Designing a minibinder for a LuxR-type helix-turn-helix protein

A glutamate stands out on the surface of this target, an HTH luxR-type domain-containing protein from Streptosporangiaceae, offering a negative charge at the end of a largely nonpolar helical face.

Target sequence: MTREDAVLAEPAVLSIPKLTEPAEYKMTPREMAVLTLLDEGLTAYAISRRLGIKEATVIKHKENIYRKLAVHDRVTALRKARHLGLLPPFTHENDAPRGPSTPVG

Starting binder sequence: PLSRRERNRRLIRRLARQARRLKRRRPGDRVTHRIIDSNINLARVMLRSGASVEEARDNFREFVREFLGEALQ

This is the structural model for those sequences.
């Protein structure tokens, strides 16, 4: 057996709910792609071009993501997604982006 | 018959192998690699939440087909 099983079986971050809370919500694959690209800093327009879908569709996915996470902005959405295990933890070089004090809207 | 835990582990290993192949075809595309990895994480979260192996597999297949333009076997 490869080390993959050991990694998958490894642990346990105490506050990460992957194994401790039954997650009731489901993210679709499209929502996960949008969420990942939000984490990369892309705008809805850039995401739409990257995924080959309409910008309005990206906005709808973003609204669905925010509703499922019970949040209203990108910074909080990304933080919660990491808490739930949907996004990987931050690396050292790319510590959590702090709240945008700039964009409004 | 395999246990649910064993079926889940087998699925994740299969998807991880497919993810590595998909990433190798896209050298240097960090963003796409992240999206692929996040969809593996989604599959794990789905299985933990009680989704069937088929549901988690189908979600990953749909991602690959719709966003990467490839078919999985």
């Amino acid at each position: 057996m490869t080390r993959e099983d050991a990694v998958l079986a490894e642990p346990a971050v105490l506050s990460i709910p992957k194994l401790t809370e039954p997650a009731e919500y489901k993210m679709t694959p499209r929502e996960m792609a949008v969420l990942t690209l939000l984490d990369e800093g892309l705008t809805a327009y850039a995401i739409s071009r990257r995924l080959g879908i309409k910008e309005a569709t990206v906005i709808k996915h973003k609204e669905n993501i925010y509703r499922k996470l019970a949040v209203h902005d990108r910074v909080t959405a990304l933080r919660k997604a990491r808490h739930l295990g949907l996004l990987p933890p931050f690396t050292h070089e790319n510590d959590a982006p702090r709240g945008p004090s700039t964009p409004v809207g | 018959p395999l246990s649910r835990r064993e079926r889940n582990r087998r699925l994740i290993r299969r998807l991880a192998r497919q993810a590595r192949r998909l990433k190798r075809r896209r050298p240097g595309d960090r963003v796409t690699h992240r999206i692929i990895d996040s969809n593996i994480n989604l599959a794990r979260v789905m299985l933990r939440s009680g989704a069937s192996v088929e549901e988690a597999r189908d979600n990953f297949r749909e991602f690959v087909r719709e966003f990467l333009g490839e078919a999985l076997q």

Every structure and outcome here comes from computation, and none has been measured in an experiment.

The 73-residue binder lays its second helix across the target's Met32, Ala33, Thr36 and Leu37, with its third helix beside target Pro29. Salt bridges join binder Arg34 to that glutamate, Glu40, binder Asp29 to target Arg50, and binder Glu66 to target Arg30. Each trial is made from, and compared with, the best design so far, called the baseline.

Q: What happens with binder Val45 to Phe, in the second helix?

A: Predicted binding is about the same, and Val45 stays. The valine rests against target Gly85 and Leu86, while the phenylalanine keeps Leu86 and reaches Tyr25 and Leu84. The binder also shifts, and its Val31 loses touch with target Leu37, so a gain at one end of the helix may be offset at the other.

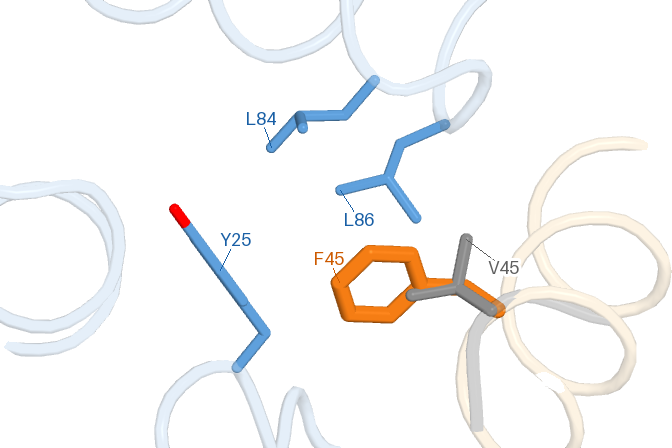
Val45 to Phe near target Tyr25, Leu84 and Leu86, with the old binder laid onto the new pose, the old side chain gray, the new one orange and target residues blue. The close-ups each come from a single predicted structure, whose polar contacts are dashed; a bond that most other predictions lack is treated as absent in the text.

Q: How does the binder fare with Phe63 to Trp and Phe67 to Gln, both in the third helix?

A: It is a poorer predicted binder, so the baseline stands. Phe63 lies against target Pro29 and Phe67 against target Leu51, but the variant cannot be placed reliably. A bulkier ring may crowd the proline, or a polar amide may suit the leucine badly.

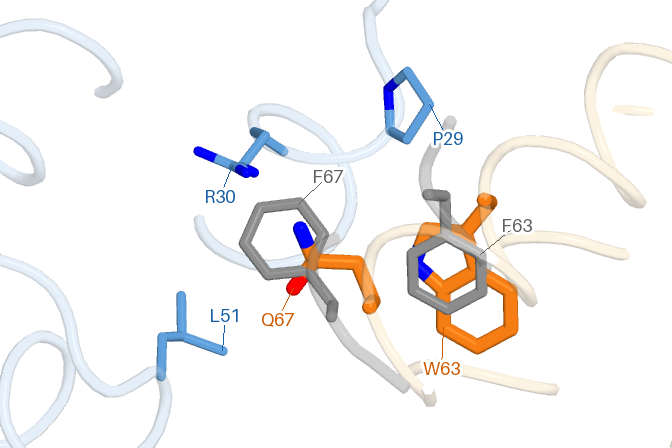
Phe63 to Trp and Phe67 to Gln, with target Pro29, Arg30 and Leu51.

Q: What about Ser38 to Phe with Asn39 to Tyr, midway along the binder's second helix?

A: Predicted binding is reduced, and neither is kept. Ser38 hydrogen-bonds to target Thr36, and Asn39 only grazes target Pro29 and Met32. With both rings present, no dependable arrangement emerges, perhaps because there is too little room where the helices meet.

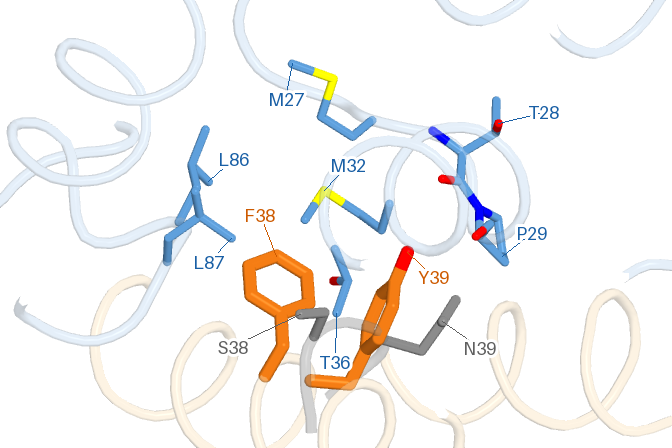
Ser38 to Phe and Asn39 to Tyr, with target residues including Pro29, Met32 and Thr36.

Q: What does Val31 to Asn do, early in the same helix?

A: It gives a poorer predicted binder and is dropped. Val31 sits against target Leu37 and Arg50, whereas the variant's position on the target is uncertain. Asparagine is similar in size but polar, which suggests that this spot needs a nonpolar partner for the leucine and the arginine's hydrocarbon stem.

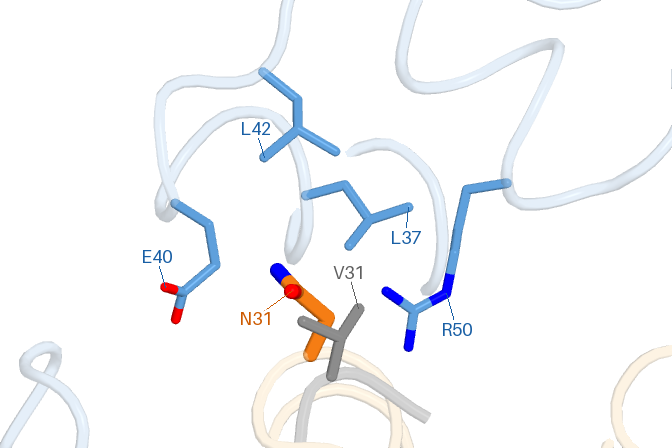
Val31 to Asn, with target Leu37, Glu40, Leu42 and Arg50.

Q: And binder Leu42 to Ala, further along that helix?

A: Predicted binding is reduced, so the leucine stays. It nestles against target Met27 and Met32, and with alanine the complex is no longer modelled with confidence. A lone methyl group probably cannot fill the hydrophobic space beside these methionines.

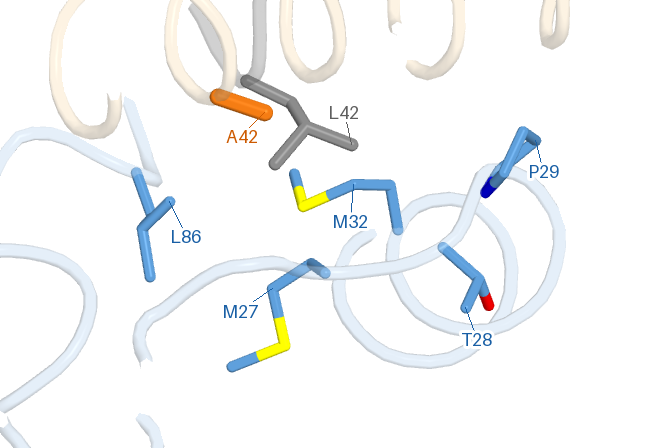
Leu42 to Ala, with target residues including Met27, Met32 and Leu86.

Q: What follows from Asp29 to Tyr, in the binder loop before the second helix, together with Arg48 to Lys, late in that helix?

A: The result is a poorer predicted binder, and both are discarded. In the baseline, Asp29 pairs with target Arg50 and Arg48 has no consistent partner. The variant yields no trustworthy placement. Losing the salt bridge is a plausible cause, although the lysine's effect cannot be separated from it.

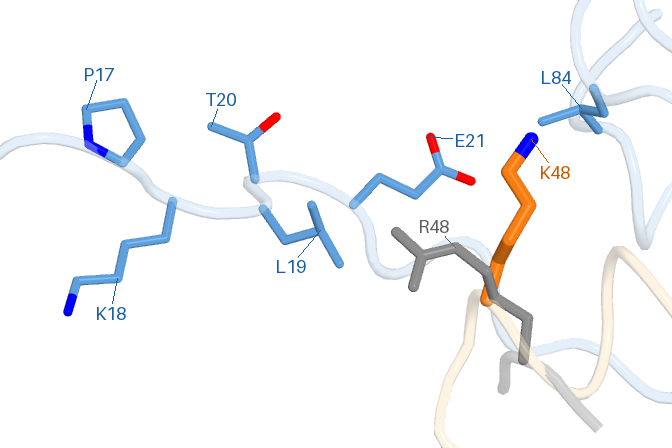
Arg48 to Lys, with target Pro17 through Glu21 and Leu84.

Q: What is the effect of binder Arg30 to Asn, at the start of the second helix?

A: Predicted binding is essentially unchanged, and the arginine remains. Neither side chain holds a lasting contact with the target in this setting, which may be why removing the charge matters little.

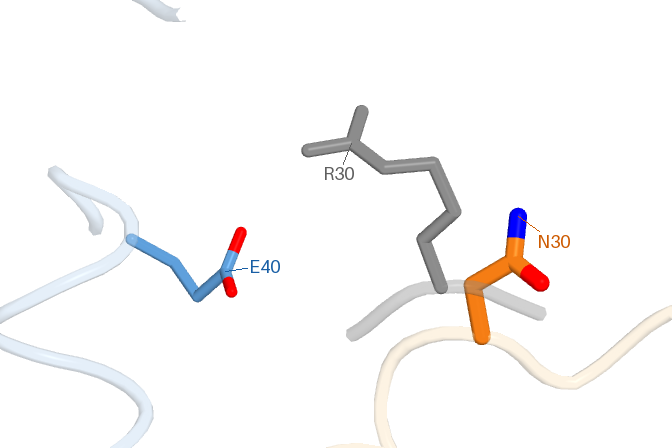
Binder Arg30 to Asn, with target Glu40.

Q: How does binder Val31 to Ile, the next position along, compare?

A: Predicted binding is greatly improved, and this becomes the baseline. Isoleucine keeps valine's contacts with target Leu37 and Arg50 and also reaches Glu40. Elsewhere, binder Arg30 gains a salt bridge to Glu40, binder Arg34 settles against target Thr36, and binder Arg48 hydrogen-bonds to the backbone of target Leu84. One extra carbon seems to seat the whole helix better. Taken with the asparagine result, this points to a need for both nonpolar character and reach.

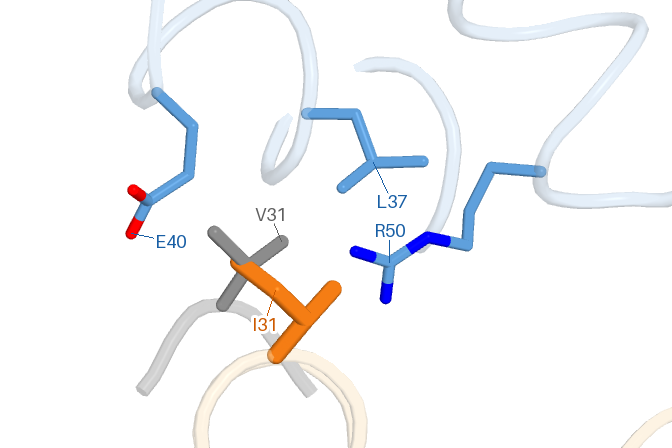
Val31 to Ile, with target Leu37, Glu40 and Arg50.

Q: What comes of Pro27 to Ala, in a binder loop, plus Phe63 to Gly, in the third helix?

A: This is a poorer predicted binder and is set aside. Position 27 has no regular target contact either way. Glycine only brushes target Pro29, where the ring sat snugly, although binder Glu66 gains packing and a salt bridge with target Arg30. Lost cover on the target proline could explain the result, as could a looser backbone from either substitution.

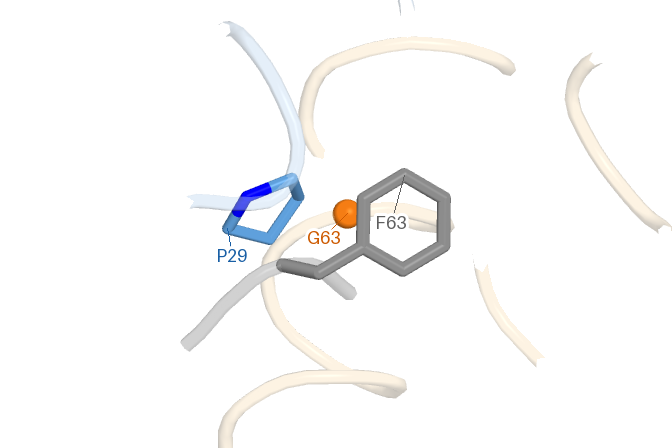
Phe63 to Gly, with target Pro29.

Q: What about binder Asn59 to Ser, in the third helix, with Ala71 to Glu, in the tail beyond it?

A: Predicted binding is improved, and both join the baseline. Asn59 lightly touches target Met27 and Pro29, and serine skims only Pro29. Position 71 has no stable partner on the target before or after. The contacts do not explain the gain, and neither substitution can take the credit alone.

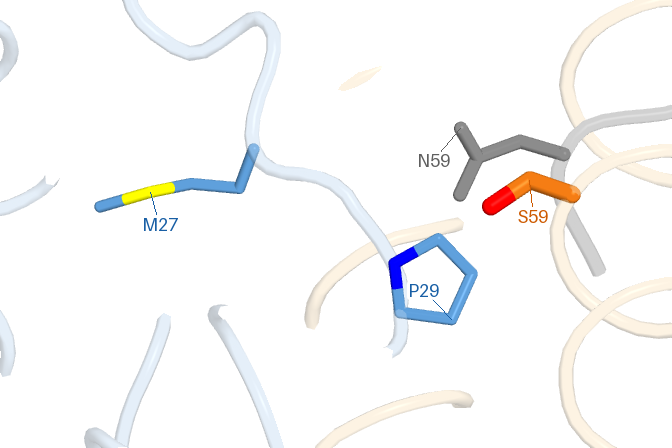
Asn59 to Ser, with target Met27 and Pro29.

Q: What do Ile35 to Phe and Leu42 to Phe do together in the binder's second helix?

A: They make a far poorer predicted binder, and the baseline holds. Ile35 fits against target Ala33, Thr36 and Leu37, and binder Leu42 against target Met27 and Met32. The variant has no reliable docked position. These central sites may be too tight for rigid rings, though either substitution could be responsible.

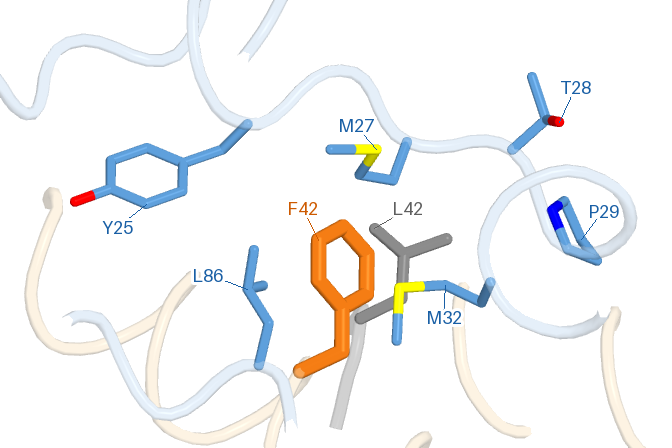
Leu42 to Phe, with target residues including Tyr25, Met27, Met32 and Leu86.

Q: How do Arg34 to Lys and Asn39 to Tyr, in the same helix, turn out?

A: Predicted binding is sharply reduced, and neither is carried forward. Arg34 lies along target Thr36 and Glu40 and forms salt bridges with both Asp39 and Glu40, while lysine keeps only Glu40. Tyrosine retains the asparagine's contact with target Pro29, adds a hydrogen bond to its backbone and reaches Met32. Binder Ser38 also gains packing against Thr36. These additions may fail to make up for arginine's broad charged group, or the tyrosine may carry a cost of its own.

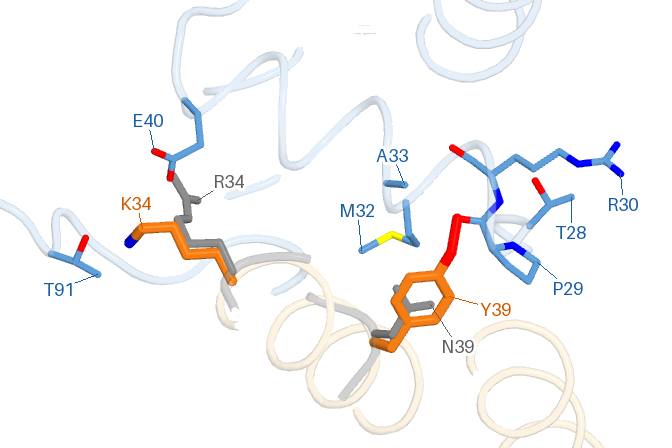
Arg34 to Lys and Asn39 to Tyr, with target residues including Pro29, Met32 and Glu40.

Q: What does binder Ile35 to Val do on its own?

A: It reduces predicted binding, so isoleucine stays. Valine meets the same target residues, Ala33, Thr36 and Leu37. Binder Ser38 gains packing against Thr36, while binder Asn41 loses its contact with target Leu86. The shorter side chain probably fills this nonpolar patch less completely, even with the same neighbours.

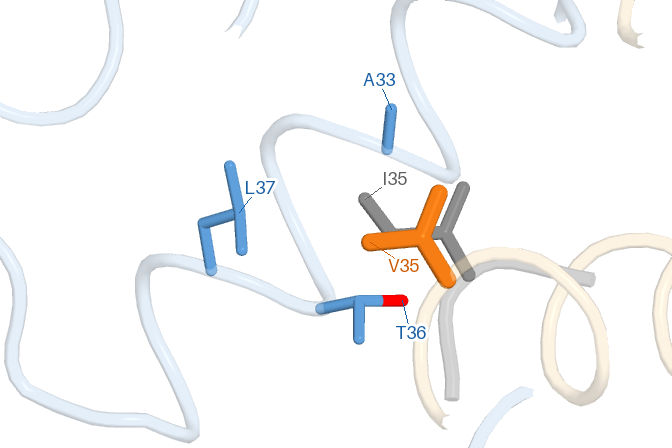
Ile35 to Val, with target Ala33, Thr36 and Leu37.

Q: What if Ile31 to Val is combined with Arg34 to Lys, one turn apart on the binder's second helix?

A: The pair gives a poorer predicted binder and is not kept. In this baseline Ile31 touches target Glu40 and Arg50, whereas valine touches Leu37 and Arg50. Lysine again holds Glu40 but lets go of Thr36 and Asp39, and binder Arg30 loses its bridge to Glu40. The earlier single substitution at position 31 suggests that valine contributes, while lysine's share remains unknown.

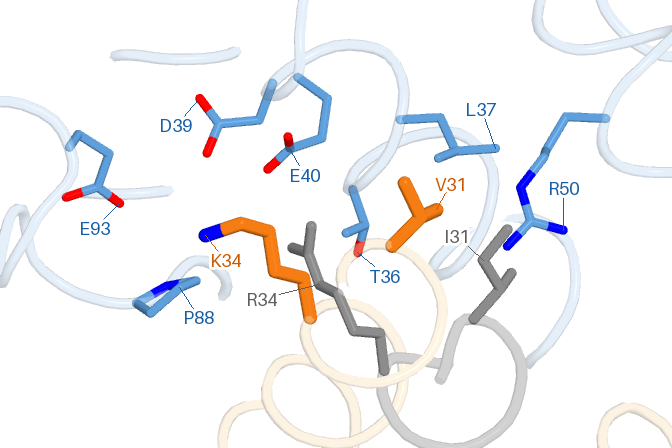
Ile31 to Val and Arg34 to Lys, with target residues including Leu37, Asp39, Glu40 and Arg50.

Q: How does the binder respond to Ser38 to Gly in the second helix and Phe67 to Ile in the third?

A: It is a better predicted binder and becomes the baseline. Glycine gives up the hydrogen bond to target Thr36 and makes only glancing contact with it and Met32. Phe67 touches target Arg30, Ala33 and Leu51, of which isoleucine keeps Arg30. Meanwhile, binder Asn39 gains contact with Met32. Smaller side chains may let the helices settle closer, but the two effects are not separated.

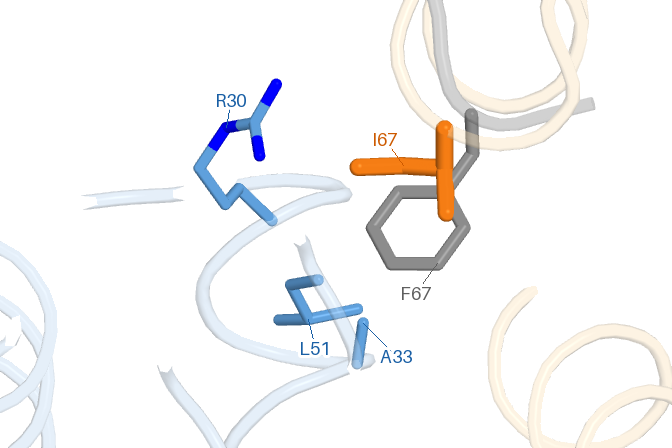
Phe67 to Ile, with target Arg30, Ala33 and Leu51.

Q: What happens with binder Leu42 to Met, in the second helix?

A: Predicted binding is reduced, and leucine is retained. Methionine keeps target Met27 and Met32 and adds Lys26 and Leu86. Target Pro29 gains contact with binder Ile67 but loses binder Asn39. Since alanine also falls short, as does the pair containing phenylalanine, leucine's compact, branched shape appears to matter more than wider reach.

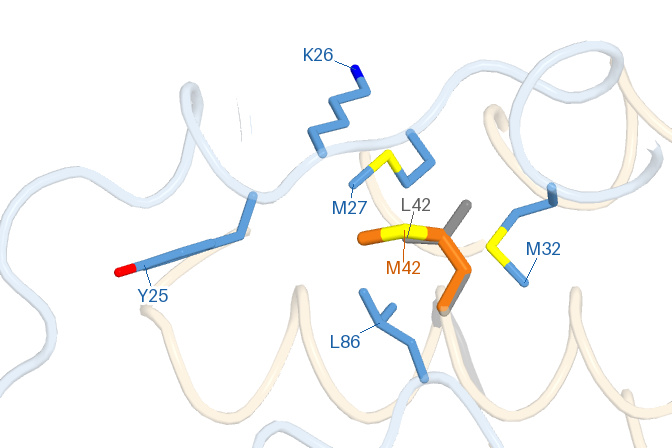
Leu42 to Met, with the old binder laid onto the new pose, near target Tyr25, Lys26, Met27, Met32 and Leu86.

The best design overall carries Val31 to Ile, Ser38 to Gly, Asn59 to Ser, Phe67 to Ile and Ala71 to Glu. It is a far better predicted binder than the starting design, and its interface is modelled with confidence.

Final binder sequence: PLSRRERNRRLIRRLARQARRLKRRRPGDRITHRIIDGNINLARVMLRSGASVEEARDSFREFVREILGEELQ

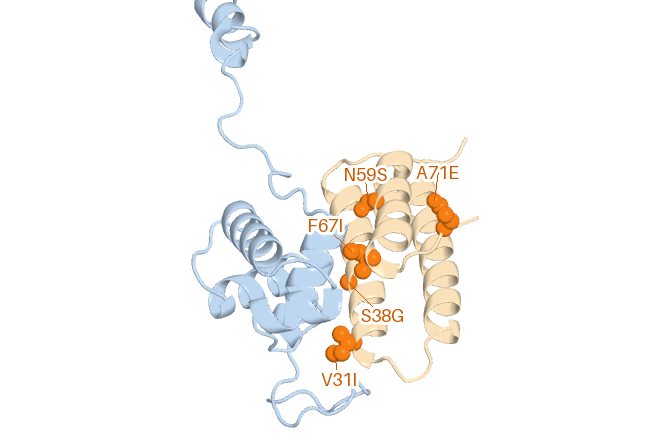
The whole final complex, with the target pale blue, the binder pale orange and side chains that differ from the start as orange spheres.

Against this target, the predictions favor a helix bearing branched aliphatic side chains of just the right size: binder Ile31 against target Glu40 and Arg50, Ile35 against Ala33 and Leu37, and Leu42 against Met27 and Met32. Complementary charges flank them, with binder Asp29 meeting target Arg50, binder Arg34 meeting Asp39 and Glu40, and binder Arg30 also meeting Glu40.

Further along, the favored design sets binder Asn41 and Val45 against target Leu86, with phenylalanine tolerated at 45 in the starting design. Binder Phe63 covers target Pro29. Glycine at 38 with isoleucine at 67, and serine at 59 with glutamate at 71, are supported only as pairs.

The predictions argue against a polar or shorter residue at binder position 31, valine at 35, and alanine or methionine at 42. Less certainly, because the substitutions come in pairs, they discourage aromatic rings at 35, 38, 39 and 42, lysine at 34, loss of the acid at 29 and replacement of Phe63.